A minibinder against ribonuclease VapC, round by round

The starting design is a 93-residue minibinder that rests its first two helices and nearby loops against a mostly helical patch of ribonuclease VapC from Actinomycetota. All structures and binding outcomes described here are computed predictions, not measurements.

Target sequence: MVEAQRAIADTSIFIGLEAQRYDSSLFEAYEWGVSVITLGELRLGVINARDPESAARRLSTYQLAQRFEPIGIDEMVSETWALLVSRLRAAGRKAPINASWIAATALAHEIPVVTQDADYDHMPGLQVIRL

Starting binder sequence: QKLSEKDRRAIASALNRFFDNGEPNDARDFVRIILELPPGLPGEDTVRFLREFLRERRRRFRRERRRRGRRGSRLDREVDRAFDEMDELLRRR

The two are predicted to dock like this:
């Protein structure tokens, strides 16, 4: 028996699910986790919906994300974040706030980020799977 | 101010889906969200629509439960609790 590799889906993956951009086999490829940062971003999208149809759609996406393993920010993640941000700044690169926390979560747990967002491509040590 | 027909249909469709799928806590969460949307739905008419819709949906749930002949299941209790919670949300308005 082979256990599936763990991975963190970032916010852009869940947005892409709403647009039905992925093959159903994607869900079987990994043991999926989700950062509490992504859960917050998805919840903000629900709260800021402009009409009931959008609210319903975004709520369904948020609830789907809640079925993934939630990964919080503990001391290990925060220490990893400090090193990551320090290295990004030393290299003269941007450290987008939420992407940096998601990346630090992935780095601390030694698992890849699966994303449609280019923000992760320049983060040292991070394994990125772009879709 | 009147809740538009488009918004009435969207709300009804979503609530029916949550109940039909056995997700009463999602229905409650959705009601809470709808009552707080920015820039805001017409508050008075929205509360009236939700109150009427949920009242009728609860009657339907009770009829279906009696027709099936089941004793109160865990899900049936969760559904009743969710209706009570949504009634409370609307009462505060």
């Amino acid at each position: 028996m082979v256990e599936a590799q763990r991975a963190i889906a970032d916010t852009s993956i869940f947005i892409g699910l709403e647009a039905q951009r992925y093959d159903s086999s994607l869900f079987e490829a990994y043991e999926w986790g989700v950062s509490v940062i992504t859960l917050g971003e998805l919840r903000l999208g629900v709260i800021n919906a402009r009409d009931p149809e959008s609210a319903a759609r975004r709520l369904s996406t948020y609830q789907l994300a809640q079925r993934f393993e939630p990964i919080g920010i503990d001391e290990m993640v925060s220490e990893t974040w400090a090193l990551l941000v320090s290295r990004l700044r030393a290299a003269g690169r941007k450290a987008p706030i939420n992407a940096s926390w998601i990346a630090a979560t992935a780095l601390a747990h030694e698992i890849p980020v699966v994303t449609q967002d280019a923000d992760y491509d320049h983060m040292p040590g991070l394994q990125v799977i772009r879709l | 101010q009147k809740l538009s027909e488009k918004d009435r249909r969207a709300i009804a469709s979503a609530l029916n889906r949550f109940f039909d799928n056995g997700e009463p806590n999602d229905a409650r969460d959705f009601v809470r969200i709808i009552l707080e949307l920015p820039p805001g739905l017409p508050g008075e008419d929205t509360v009236r629509f939700l109150r009427e819709f949920l009242r009728e949906r609860r009657r339907r749930f009770r009829r279906e439960r009696r027709r099936r002949g089941r004793r109160g299941s865990r899900l049936d209790r969760e559904v009743d609790r969710a209706f009570d919670e949504m009634d409370e949300l609307l009462r505060r308005r």

Much of the interface gathers around the target's Pro52, which is met by binder residues Asp7, Ala10 and Ile11 from helix 1, Ile34 from helix 2, and Leu37 and Leu41 from the following loop. A second cluster, the binder's Phe18, Phe30 and Ile33, covers the target's Leu59. Among the polar contacts, binder Glu23 and Asp29 form salt bridges with target Arg67 and Arg43, respectively, and binder Asp26 hydrogen-bonds to target Gln63. Each round makes substitutions in the best binder so far, the incumbent, and is judged against it.

1. With Asp7Arg, the binder is expected to bind far less tightly. The short aspartate in helix 1 lies against target Pro52, whereas the arginine variant cannot be placed reliably on the target. Greater length or reversed charge could be responsible, but there are no new contacts to inspect.

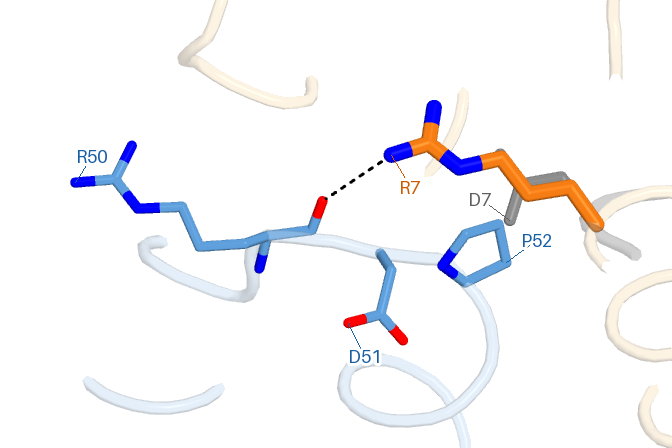
Asp7Arg near target Arg50, Asp51 and Pro52, with the old side chain gray, the new one orange and target residues blue. The close-ups each come from a single predicted structure, whose polar contacts are dashed; the discussion ignores those that don't recur across predictions.

2. Binding-wise, the Ile34Leu variant is predicted to be severely impaired. Ile34, in helix 2, also touches target Pro52, and with leucine no dependable arrangement emerges. The two side chains match in size and differ in branching, which suggests that shape matters here beyond hydrophobicity alone.

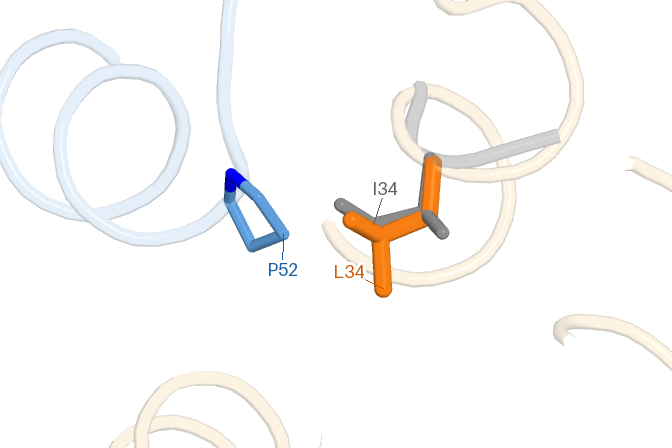
Ile34Leu beside target Pro52.

3. The computed verdict on Asp7Met with Ala10Val is greatly reduced binding. Both original residues contact target Pro52, and the alanine also meets target Glu53. Extra bulk may crowd this face of helix 1, but the variant's position is uncertain and neither substitution can be singled out.

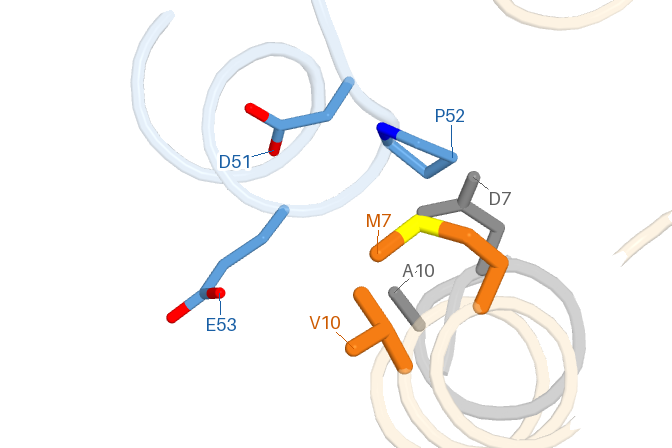
Asp7Met and Ala10Val with target Asp51, Pro52 and Glu53.

4. Applied to the incumbent, Asp7Leu with Glu23Leu is predicted to strongly disfavor binding. The pair alters a neighbor of target Pro52 and removes the loop charge that pairs with target Arg67. Either could hurt, and the model gives no trustworthy complex from which to judge.

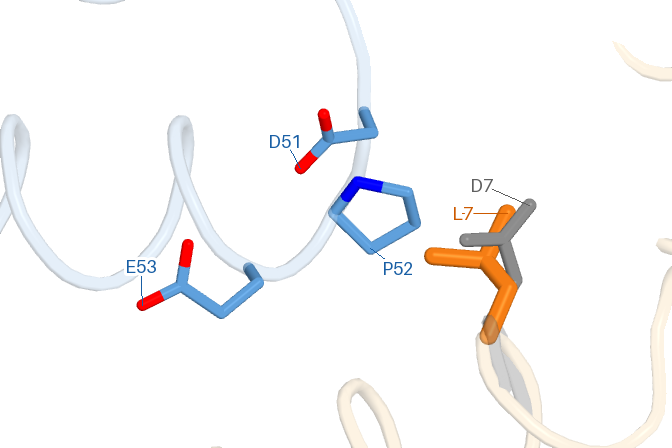
Asp7Leu near target Asp51, Pro52 and Glu53, with the variant superimposed on the earlier design's pose.

5. With Asp26Pro and Asp29Lys, much weaker binding is expected. These helix 2 aspartates engage target Gln63 and Arg43, and the variant finds no convincing fit. Proline cannot make a side-chain hydrogen bond, and lysine would bring a positive charge toward arginine, so both are plausible causes.

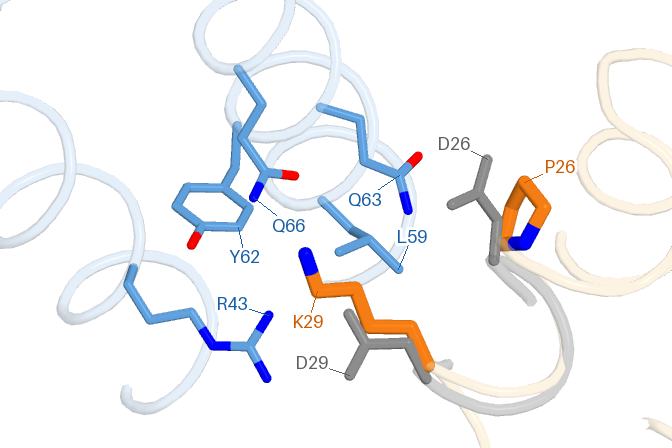
Asp26Pro and Asp29Lys near target Arg43, Leu59 and Gln63, with the variant superimposed on the earlier design's pose.

6. Modelled binding of the Phe30Trp variant is badly impaired. Phe30 reaches from helix 2 onto target Ala55, Ala56 and Leu59. Tryptophan's double ring may be too large for that space, although the variant docks too uncertainly to confirm it.

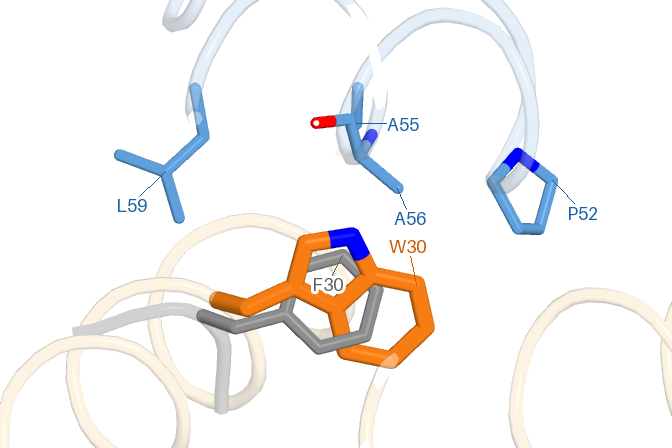
Phe30Trp with target Pro52, Ala55, Ala56 and Leu59.

7. The predicted verdict on Ile33Gln is reduced binding. Ile33, in helix 2, covers target Val46 and Leu59, while the glutamine variant has no well-defined placement. A polar amide is probably a poor partner for two hydrocarbon side chains. The starting design remains the incumbent.

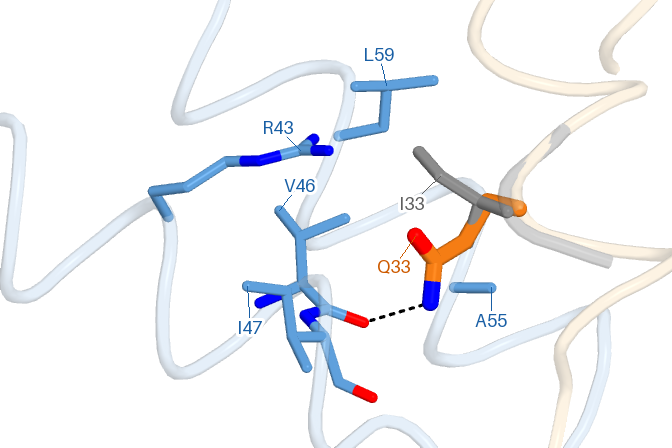
Ile33Gln among target Arg43, Val46, Ile47, Ala55 and Leu59.

8. Applied to the incumbent, Phe30Tyr is predicted to favor binding, and it is carried forward. The ring stays on target Ala55, Ala56 and Leu59 and gains a hydrogen bond to the backbone of target Pro52. The added hydroxyl probably anchors a ring that already fits. Elsewhere, binder Glu23 loses its salt bridge, and binder Arg32 no longer sits near the like-charged target Arg43.

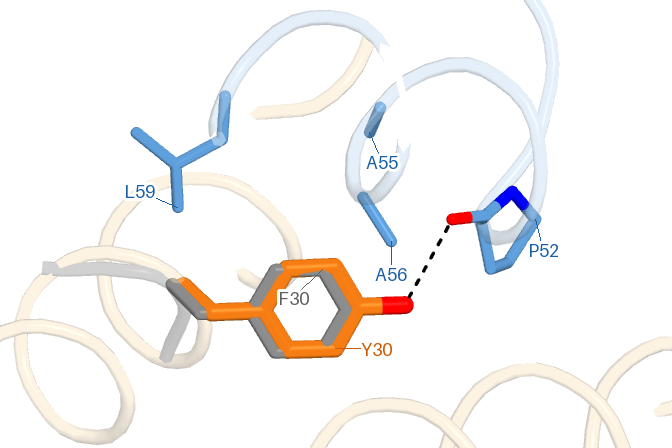
Phe30Tyr with target Pro52, Ala55, Ala56 and Leu59.

9. With Phe18Met and Asp29Trp, the binder is expected to bind less tightly. In helix 1, methionine only grazes target Leu59, where phenylalanine rests against it. Tryptophan contacts target Arg43 and Leu59 but gives up the aspartate's salt bridge. The new packing apparently fails to repay these losses, though their shares cannot be separated.

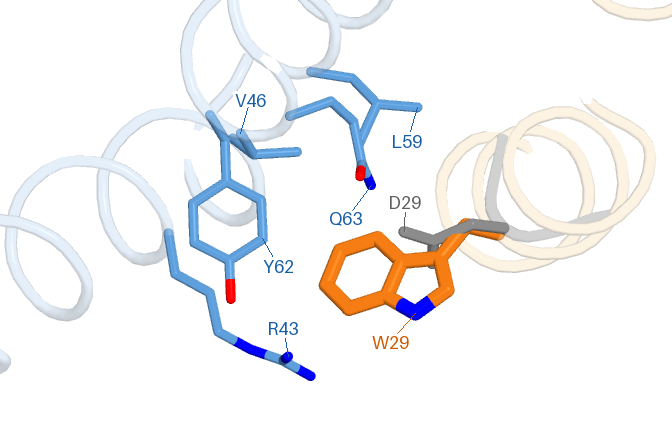
Asp29Trp with target Arg43, Val46, Leu59, Tyr62 and Gln63.

10. Binding-wise, the variant with Glu23Phe and Pro38Arg is predicted to be improved, and it becomes the incumbent. Glu23 by now has no stable partner, whereas phenylalanine lies against target Arg67, a common pairing for aromatic rings. Loop position 38 goes from brushing target Ile47 and Ala49 to brushing Ala49 and Arg50, and binder Asp29 gains contact with target Leu59. The added packing may explain the gain, but neither substitution is tested alone.

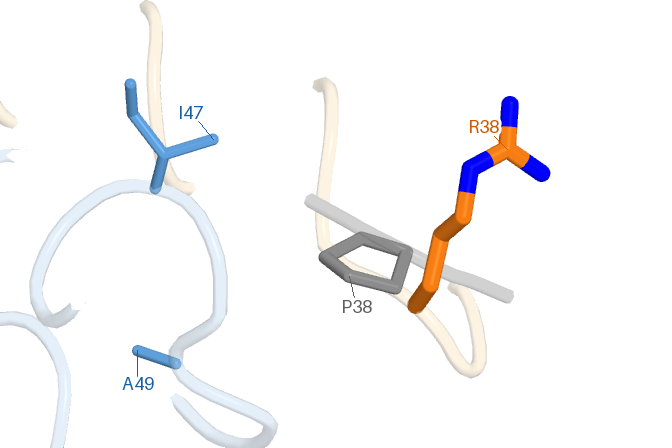
Pro38Arg near target Ile47 and Ala49.

11. The computed verdict on Lys6Ser with Asp7Gln is sharply reduced binding. Lys6 lightly touches target Glu53 and Asp7 leans on target Pro52, but neither replacement holds a lasting contact. Binder Ala10 also leaves Pro52, suggesting that this end of helix 1 loosens.

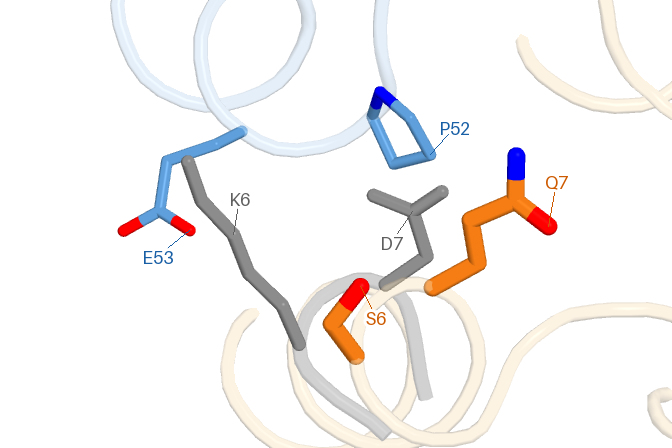
Lys6Ser and Asp7Gln with target Pro52 and Glu53.

12. Applied to the incumbent, Arg38Leu is expected to disfavor binding. Where arginine only skims the surface, leucine settles onto target Ala49, Arg50, Asp51 and Pro52. Meanwhile, binder Leu37 loses target Asp51 and Pro52, and binder Asp29 loses target Leu59. Drawing position 38 inward may disturb the wider fit, so more contact at one residue need not help.

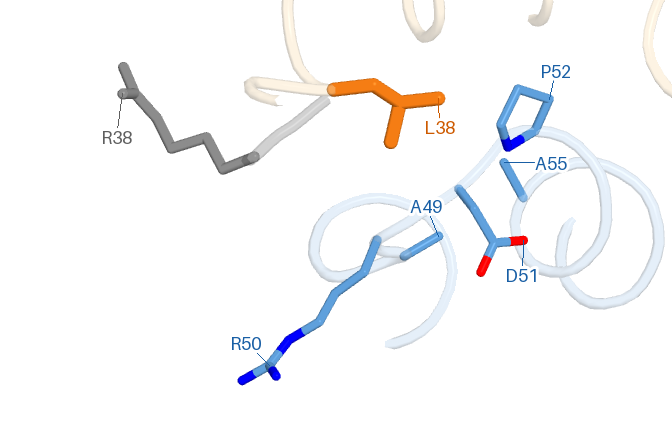
Arg38Leu with target Ala49, Arg50, Asp51 and Pro52.

13. With Asp26Val, the binder is expected to bind more tightly, and the substitution is kept. In the incumbent, Asp26 touches target Gln63 without its original hydrogen bond. Valine preserves that contact and adds target Leu59, plausibly extending the hydrophobic cluster while removing a charge that does little work.

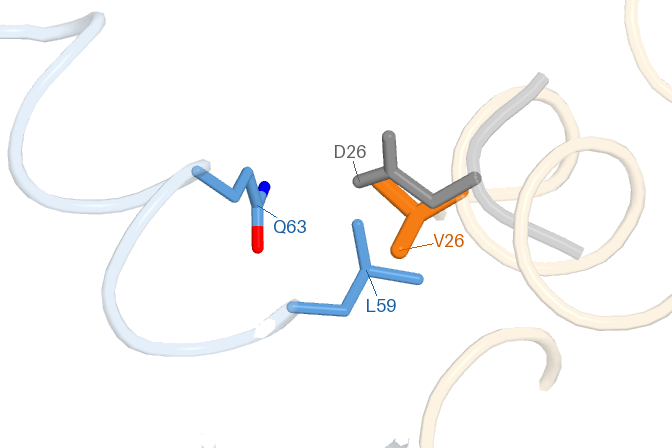
Asp26Val with target Leu59 and Gln63.

14. Predicted binding of the Leu37Phe variant is about unchanged, so the incumbent stays. Leucine contacts target Ala49, Asp51 and Pro52, while phenylalanine lies on target Ile47 instead. This loop position seems able to trade one patch of packing for another.

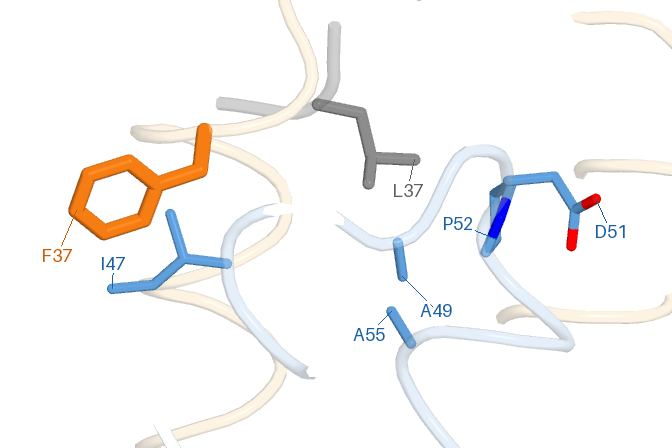
Leu37Phe with target Ile47, Ala49, Asp51 and Pro52.

15. The modelled verdict on Val26Thr with Arg38Tyr is reduced binding. Threonine retains valine's contacts, though it is more polar. Tyrosine, unlike the lightly touching arginine, hydrogen-bonds to the target backbone at Val46 and Ala49 and rests on target Ala49 and Ala55. Binder Leu37 again loses target Asp51 and Pro52. The echo of round 12 suggests an unfavorable loop rearrangement, but round 14 gives up those contacts at little cost, so they are not a full explanation.

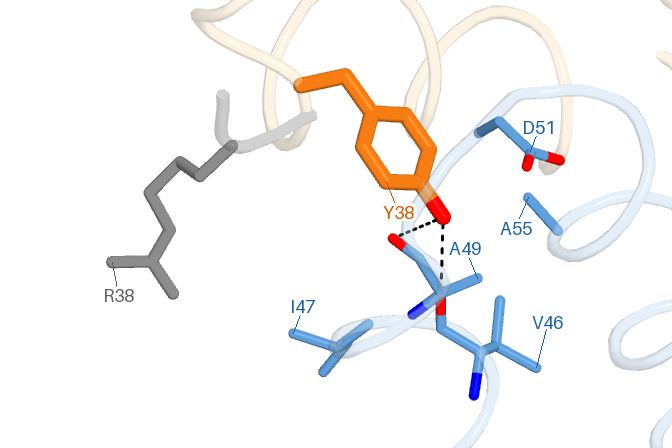
Arg38Tyr near target Val46, Ala49 and Ala55, with the old binder superimposed on the new pose.

16. Applied to the incumbent, Ile11Met with Tyr30Phe is predicted to disfavor binding. Methionine still meets target Pro52, and phenylalanine keeps the ring's packing, but the backbone hydrogen bond disappears. Binder Leu37 also comes away from target Ala49, Asp51 and Pro52. Round 8 makes the missing hydroxyl a likely cause, although methionine may contribute.

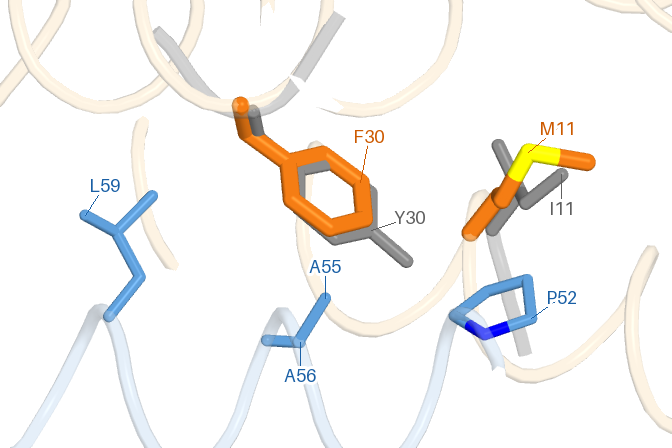
Ile11Met and Tyr30Phe with target Pro52, Ala55, Ala56 and Leu59.

The best design overall is the incumbent from round 13, carrying Glu23Phe, Asp26Val, Phe30Tyr and Pro38Arg. Its predicted binding is far better than the starting design's, and its interface is modelled with confidence. In this complex, binder Phe23 lies against target Gln63 rather than Arg67, and binder Pro39 contacts target Arg50.

Final binder sequence: QKLSEKDRRAIASALNRFFDNGFPNVARDYVRIILELRPGLPGEDTVRFLREFLRERRRRFRRERRRRGRRGSRLDREVDRAFDEMDELLRRR

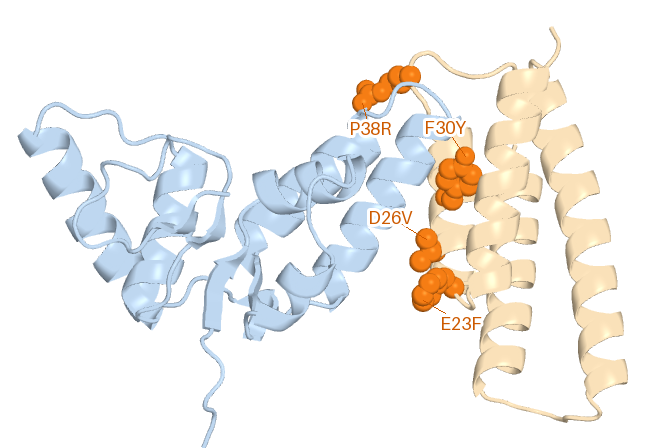
The whole final complex, with the target pale blue, the binder pale orange and side chains that differ from the start as orange spheres.

The predictions favor a binder that fits closely around the target's Pro52 and Leu59. Binder Tyr30 links the two, packing on Leu59 while hydrogen-bonding to the Pro52 backbone, and it outperforms both phenylalanine and tryptophan. Around Pro52, the favored binder keeps the short Asp7 and Ala10 and the branched Ile11 and Ile34, with leucine or phenylalanine at position 37. Around Leu59, it presents nonpolar Phe18, Val26 and Ile33, with Asp29 paired to target Arg43 and Phe23 nearby. The preferences at binder positions 10, 11, 18, 23 and 29 are less certain because they rest only on paired substitutions.

The predictions argue against replacing binder Asp7, enlarging the ring at position 30, making position 33 polar or shifting the branch at position 34. They also favor leaving position 38 lightly engaged over pressing a large hydrophobic side chain onto the target there.